Design review of a helical minibinder against a chalcid wasp acylphosphatase

The target is an acylphosphatase from Chalcidoidea, the chalcid wasps, and the sequence used may be one domain of the protein.

Target sequence: MASDDPLAHEPLVSVEFEVYGKVQGCSFTKYVRELCQRLGIVGWVKNSKTGTIVGKMQGPQALIDQMAQWLSTVGSPESEIHHCEFKDLCTVTKPGYKGFAVRF

Starting binder: MEEGGGESEEERLERAIRRERIKIRLLSGFIKYDIQRIELLLKEPDLSIESIEEIIDIIEFIIGFARQKRKFEKILIELLRRRQ

The two are predicted to dock like this:
């Protein structure tokens, strides 16, 4: 347990995100789920009704920073990211989700 | 708000170059990770159909990341031309 990842003892960060741009219809949510799952980040992501990608992610600070960088700069293939907003940034004592899921 | 306050044109160019290098580094890391996953699956004595299907899915991610990396490398090359 403790030997798996030294970052497992870091405070957990929780943040909501909204990605603006040409971001729907390009498998964005599939890539978010894949990358979050490989990083051990929990939460959810969905296509919003206004054409953005929205979600919430929780995990160690360093991994949340890496994911935030991907959301803000790289995105899924064929996406065009205009900007990404982050809100409700806080620390939590335990994860609020069991894994990472795509929502509808 | 978008003041470039105190940031010169040269500093903006260097920041753009750094951002492209970061994107390329992230994508290279994802590709390396995916190759390592394939290597682990290939250690199975009898490569199961489930493992083969997982390898196919991993390869599709590698293809997407590689296309993005190529796009960002073209952008980086253009930015480096401006620096001259």
């Amino acid at each position: 347990m403790a030997s798996d990842d030294p970052l497992a003892h870091e405070p957990l960060v929780s943040v909501e995100f909204e990605v603006y741009g040409k971001v729907q219809g390009c498998s964005f949510t599939k890539y978010v789920r894949e990358l979050c799952q490989r990083l051990g980040i929990v939460g959810w992501v969905k296509n919003s009704k206004t054409g953005t990608i929205v979600g919430k992610m929780q995990g160690p600070q360093a991994l949340i920073d890496q994911m935030a960088q991907w959301l803000s700069t790289v995105g899924s293939p064929e996406s065009e990211i205009h900007h990404c907003e982050f809100k409700d940034l806080c620390t939590v004592t335990k994860p609020g989700y069991k894994g990472f899921a795509v929502r509808f | 708000m978008e003041e470039g306050g105190g940031e010169s044109e040269e500093e903006r160019l260097e920041r753009a170059i750094r951002r492209e290098r970061i994107k390329i580094r992230l994508l290279s890391g994802f590709i390396k990770y995916d190759i390592q996953r394939i290597e682990l699956l290939l250690k199975e004595p009898d490569l199961s159909i489930e493992s083969i299907e997982e390898i196919i899915d991993i390869i599709e991610f590698i293809i997407g990341f590689a296309r993005q990396k190529r796009k960002f490398e073209k952008i980086l090359i253009e930015l480096l031309r401006r620096r001259q």

The site comprises two helical stretches of the target and an adjoining loop. One stretch presents K30, Y31, E34, L35, R38 and L39, the other Q66, Q69, W70, T73 and V74, and the loop G75, S76 and P77. The binder meets it with two helices.

All structures and changes in binding described here come from computational prediction, and none from laboratory measurement. Each mutant is made from, and compared with, the best design so far, called the incumbent. Substitutions are always in the binder, and target residues are labelled as such.

The first mutant combines K23→W in helix 1, where lysine lies against target T73 and V74, with F65→Y in helix 2, where phenylalanine touches target Y31. The pair seems highly unfavorable to predicted binding. No reliable bound arrangement emerges, so there are no contacts to show which substitution is responsible.

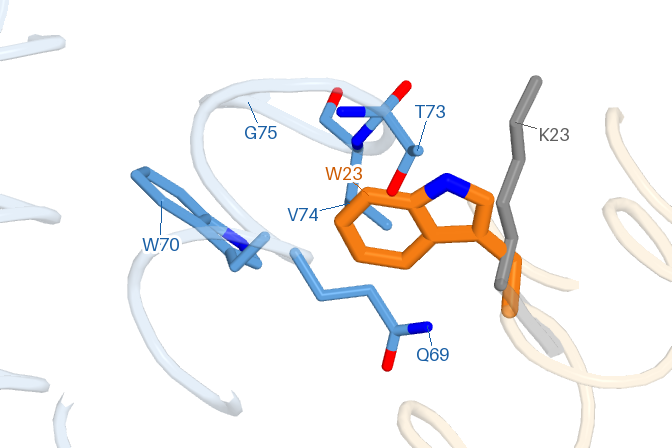
K23→W, overlaid on the earlier pose near target W70, T73 and V74, with the old side chain gray, the new one orange and target residues blue. The close-ups each come from a single predicted structure, whose polar contacts are dashed; a bond that most other predictions lack is treated as absent in the text.

The next mutant makes F30→W and Y33→L in helix 1, and F61→L and Q68→E in helix 2. F30 sits on target L35 and W70, Y33 on target R38, and F61 across target K30, Y31 and E34, while Q68 hydrogen-bonds to the target loop's backbone. The set is predicted to hurt binding badly. The binder cannot be placed with confidence, and the cause is unresolved.

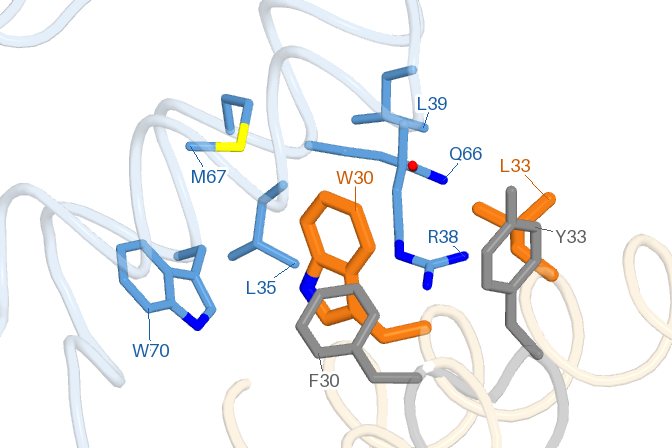
F30→W and Y33→L with target L35, R38, L39 and W70.

L27→Y replaces a helix 1 leucine resting on target V74, and Q68→N shortens the amide that reaches target G75 and S76. For this binder, the pair greatly hinders modelled binding. Again no dependable pose forms. Tyrosine may be too bulky, or asparagine too short to reach the loop.

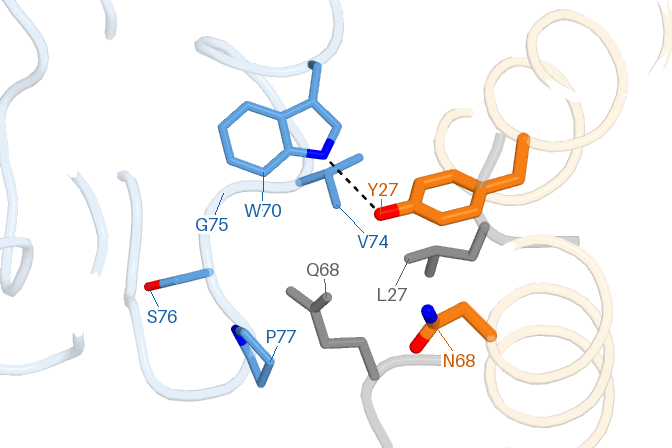
L27→Y and Q68→N with target W70 and V74 through P77.

K23→Q removes the charge beside target T73 and V74, while F30→W enlarges the ring on target L35 and W70. In the incumbent, these appear unfavorable to predicted binding. Q23 keeps the lysine's contacts and binder E60 gains a salt bridge to target K30, but W30 trades target W70 for L39. The indole may fit this hydrophobic patch less well.

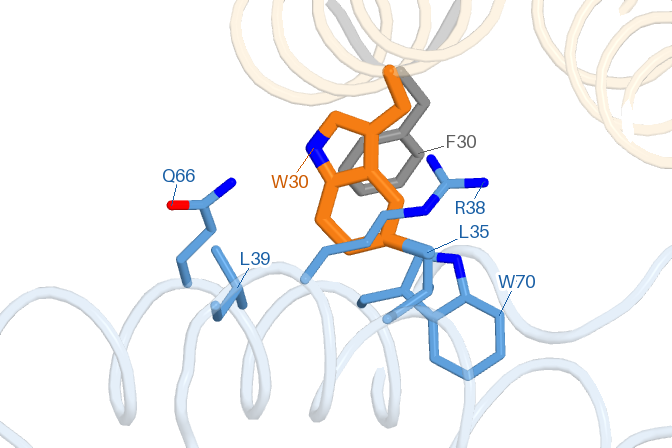
F30→W among target L35, L39, Q66 and W70.

D34→E lengthens the helix 1 acid that pairs with target R38, and D57→E lengthens a helix 2 acid with no steady partner. Together they are predicted to help binding, and both are carried forward. Binder E34 keeps the salt bridge and now lies against target R38 and E34, despite the latter's like charge. Binder R37 also meets target R38. Extra reach is a plausible explanation, though neither substitution is tested alone.

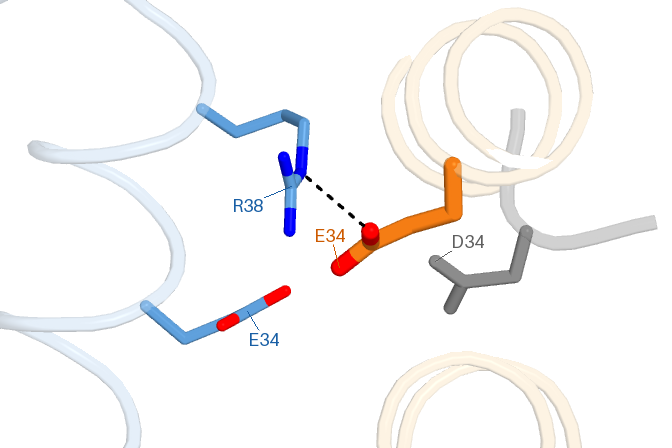
Binder D34→E beside target E34 and R38.

R37→K alters that helix 1 contact with target R38, and F61→M removes the ring spanning target K30, Y31 and E34. This combination hinders computed binding. K37 still touches target R38, whereas M61 loses target K30. Reduced packing could contribute, but so could the lysine.

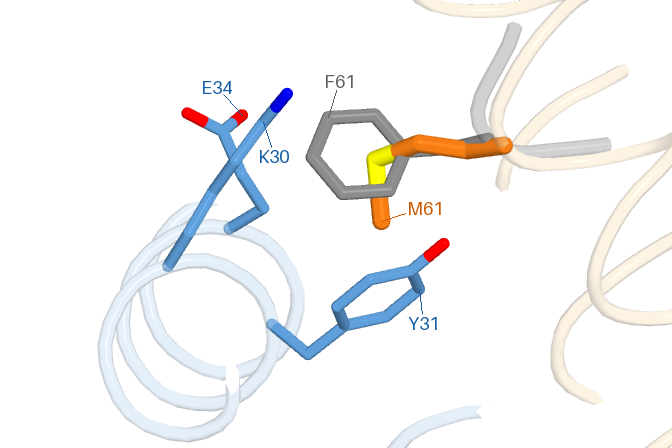
F61→M with target K30, Y31 and E34.

R19→M and R37→Y replace two helix 1 arginines. R19 touches target T73 and hydrogen-bonds to the backbone of target S72, while R37 holds its positive charge close to target R38. The pair seems favorable to predicted binding and joins the incumbent. M19 retains target T73 without the hydrogen bond, and Y37 rests against target R38. Keeping that packing while removing charge repulsion is a likely benefit, although M19 may share the credit.

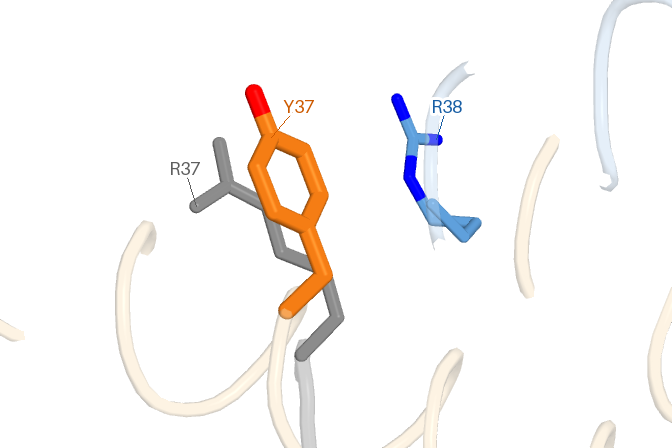
R37→Y beside target R38.

L40→K in helix 1 and I63→E in helix 2 put charges at positions with no lasting target contact. They seem not to matter for predicted binding, and the incumbent stays. Neither new side chain engages the target, which probably explains the tolerance.

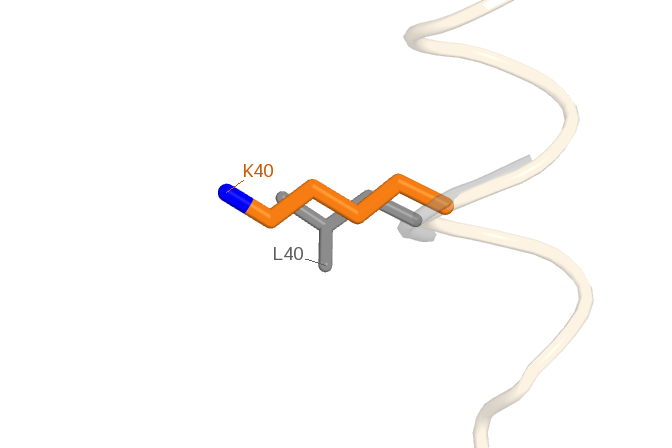
L40→K, with no target residue near enough to draw.

L27→A, Y33→W, F65→L and Q68→R arrive together. In the incumbent, L27 touches target V74, Y33 target L39, F65 target Y31 and L35, and Q68 the target loop. The set severely weakens modelled binding. R68 forms additional hydrogen bonds along the loop and W33 adds target R38, but A27 loses contact and L65 keeps only target Y31. The new polar bonds may not repay the lost hydrophobic packing.

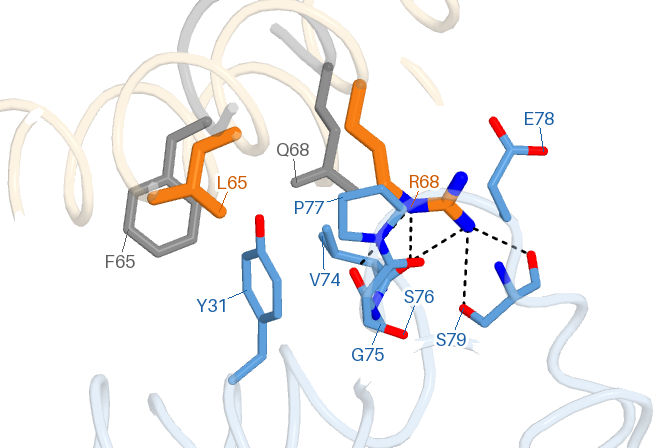
Q68→R and F65→L with target Y31 and V74 through S79.

Another mutant carries K23→R by target T73 and V74, F30→H on target L35 and W70, E34→R at the salt bridge to target R38, and F61→L by target Y31. It appears highly unfavorable to predicted binding. No trustworthy pose results. Arginine facing arginine and a polar ring on a hydrophobic patch are both reasonable suspects.

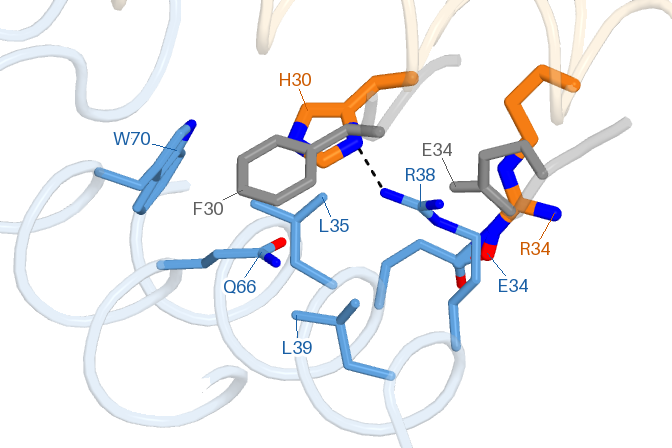
Binder F30→H and E34→R with target E34, L35, R38 and W70.

G4→D, in a binder loop without target contact, accompanies Y33→N, E34→Y and Y37→R. Y33 covers target L39, and the other two engage target R38. These are expected to hurt binding greatly. N33 loses contact, Y34 hydrogen-bonds to target E34 but cannot form the salt bridge, and R37 restores a like charge beside target R38. That arginine probably finds its surroundings less suitable.

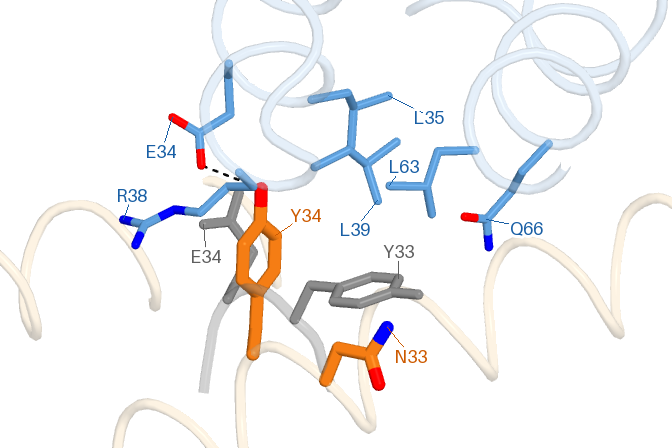
Binder E34→Y and Y33→N with target E34, R38 and L39.

Y33→L changes the residue on target L39, alongside I58→L, I63→E and F65→M in helix 2. I58 grazes target E34, I63 has no steady partner, and F65 lies on target Y31 and L35. For this binder, the set helps predicted binding, and all four are carried forward. L33 keeps target L39, L58 and M65 make only glancing contacts, and E63 makes none. Binder F30 gains target L39 and E57 forms a salt bridge with target K30, while F72 leaves target V74. Smaller side chains at 33 and 65 may let the helices settle differently.

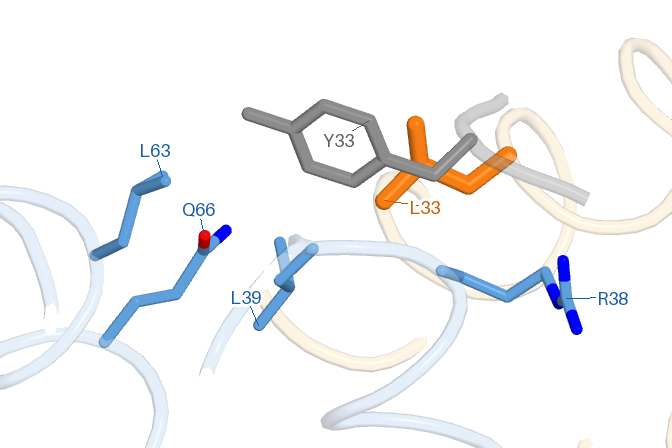
Y33→L with target R38, L39, L63 and Q66.

L27→W enlarges the residue on target V74, E34→T and Y37→E change two neighbours of target R38, and L58→N replaces a light contact with target E34. In the incumbent, they seem very unfavorable to computed binding. W27 reaches target Y31 and W70, and T34 and N58 hydrogen-bond to target R38. However, E37 only brushes that arginine, E57 loses its salt bridge and K23 leaves target T73. These losses may outweigh the gains.

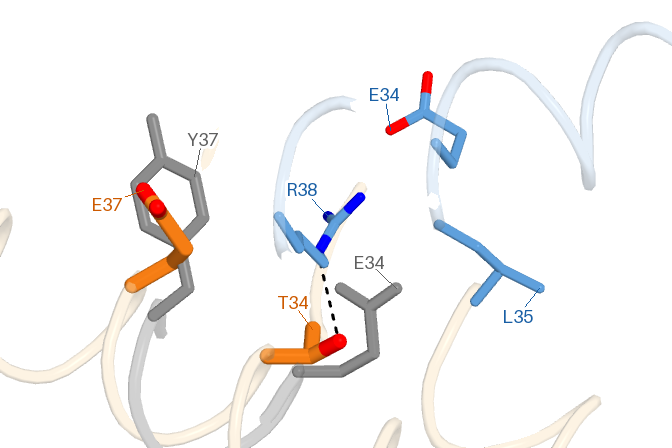
Binder E34→T and Y37→E with target E34, L35 and R38.

L27→F puts a ring on target V74, and M65→F restores one where methionine skims target Y31 and L35. The pair is predicted to hurt binding badly. Both rings pack, with F27 adding target W70, but M19 and K23 lose target T73 and F30 loses target L39. The added bulk may prop helix 1 away from its seat.

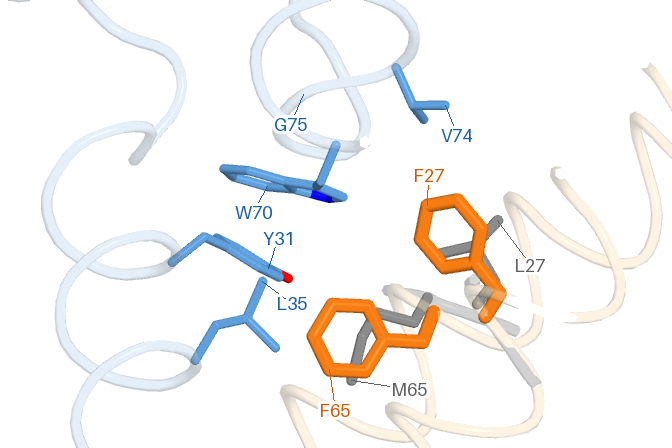
L27→F and M65→F with target Y31, L35, W70 and V74.

K23→V shortens the side chain on target T73 and V74, and F30→S removes the ring among target L35, L39, Q66 and W70. This greatly hinders modelled binding. The binder adopts a different pose, with V23 on target L35 and R38 and S30 by target A62 and L63, suggesting that one or both original residues help position it.

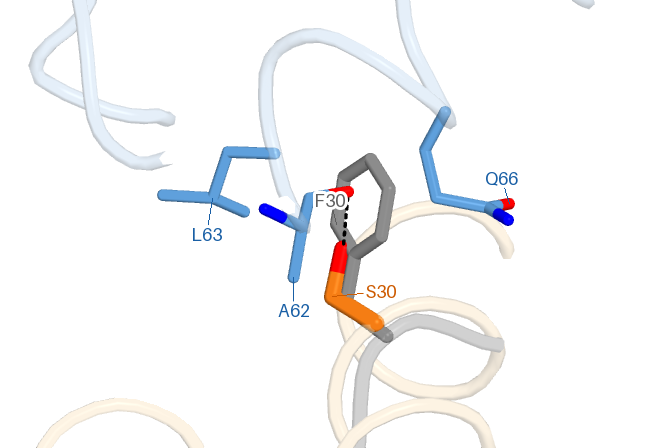
F30→S near target A62, L63 and Q66, with the old binder overlaid on the new pose.

I22→N changes a helix 1 contact with target Q69, and F61→M again replaces the ring on target K30, Y31 and E34. The pair seems inconsequential for predicted binding and is not kept. N22 loses contact, while M61 holds all three partners and adds a backbone hydrogen bond with target Y31. Both may be tolerated, or their effects may cancel.

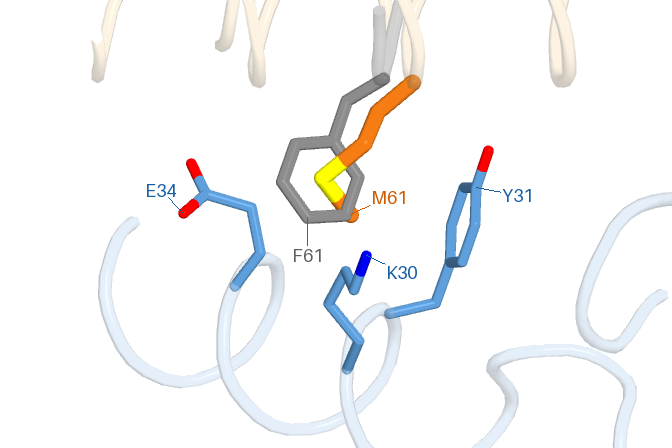
F61→M beside target K30, Y31 and E34.

F61→M is next paired with F30→L, at the position touching target L35, L39, Q66 and W70. These make little difference to computed binding, so the incumbent stands. M61 behaves as in the preceding mutant, and L30 keeps only target L35. New packing by L58 on target E34 and F72 on target V74 may compensate.

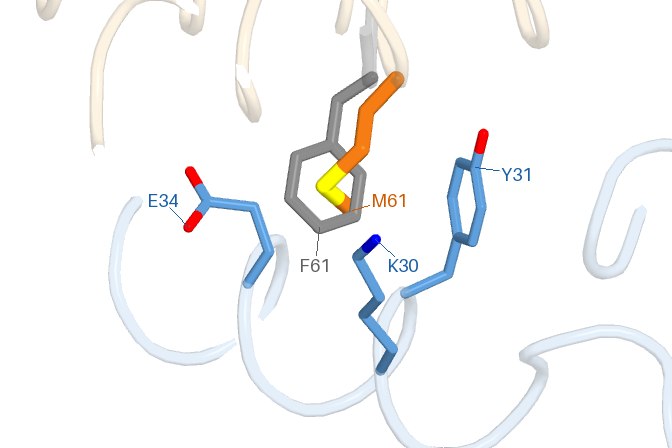
F61→M with target K30, Y31 and E34 alongside.

M19→Q, L26→A, L27→F and E60→L form another mutant. M19 touches target T73, L26 in helix 1 target Q69 and W70, and L27 target V74, while E60 in helix 2 grazes target Y31. The set sharply reduces predicted binding. The pose shifts, Q19 and L60 have no steady contact, and A26 loses target W70. F27 stays on target V74 but K23 leaves it, so redistributed bulk may be unseating helix 1.

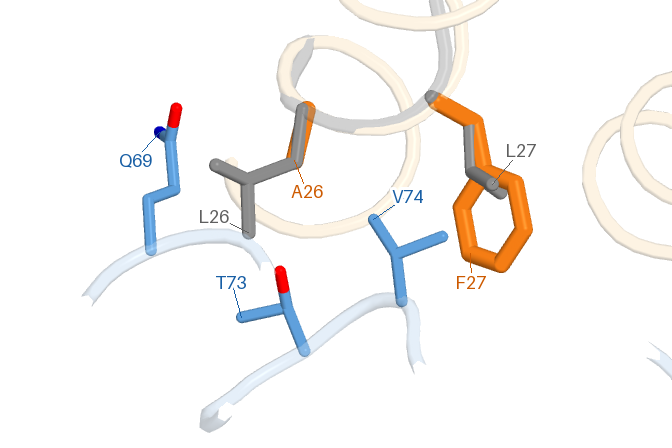
L26→A and L27→F near target Q69, T73 and V74, with the old binder overlaid on the new pose.

F30→Q puts an amide on the patch around target L35 and W70, and E34→N neutralizes the acid against target E34 and R38. They appear highly unfavorable to modelled binding. Q30 retains only target L35, N34 only target R38, and E57 loses its salt bridge. Since leucine at 30 is tolerated with similarly reduced contact, polarity there or the missing acid is the likelier cause.

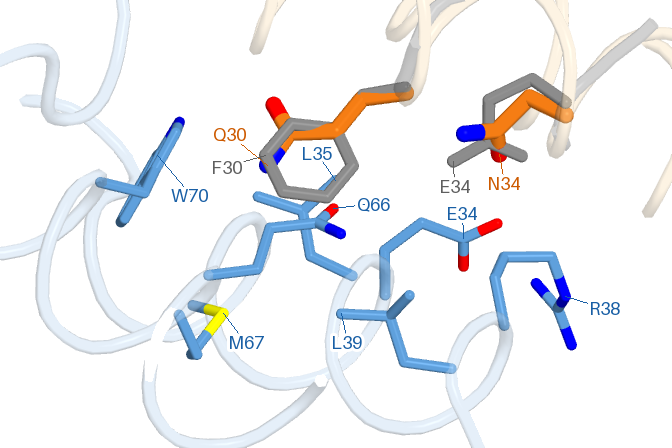
Binder F30→Q and E34→N with target E34, L35, R38 and W70.

The best design overall carries R19→M, Y33→L, D34→E, R37→Y, D57→E, I58→L, I63→E and F65→M. It is predicted to bind far better than the starting binder, with a confidently modelled interface.

Final binder: MEEGGGESEEERLERAIRMERIKIRLLSGFIKLEIQYIELLLKEPDLSIESIEEIIELIEFIEGMARQKRKFEKILIELLRRRQ

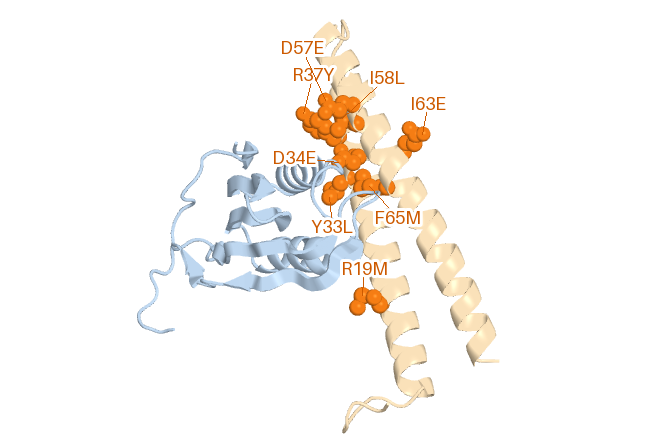
The final complex, with the target pale blue, the binder pale orange and side chains that differ from the start as orange spheres.

The predictions favor a hydrophobic helix 1 face of moderate bulk, although every substitution is tested in company and single-position preferences remain inferences. F30 covers target L35, L39, Q66 and W70, flanked by leucines at 26, 27 and 33. Leucine can serve at 30, whereas mutants with tryptophan or polar residues there fare worse, as do all those with alanine or an aromatic at 27. M19, I22 and K23 extend the face over target Q69, T73 and V74, and every mutant replacing K23 loses ground.

Around this core, the predictions favor glutamate at 34 and uncharged tyrosine at 37 beside target R38, and glutamate at 57 opposite target K30. Position 61 takes phenylalanine or methionine against target Y31, with methionine nearby at 65, and glutamine at 68 suits the backbone of the target loop. They argue against positive charge near target R38, polar groups in the hydrophobic centre, and extra bulk or hydrogen bonds gained at the expense of existing packing.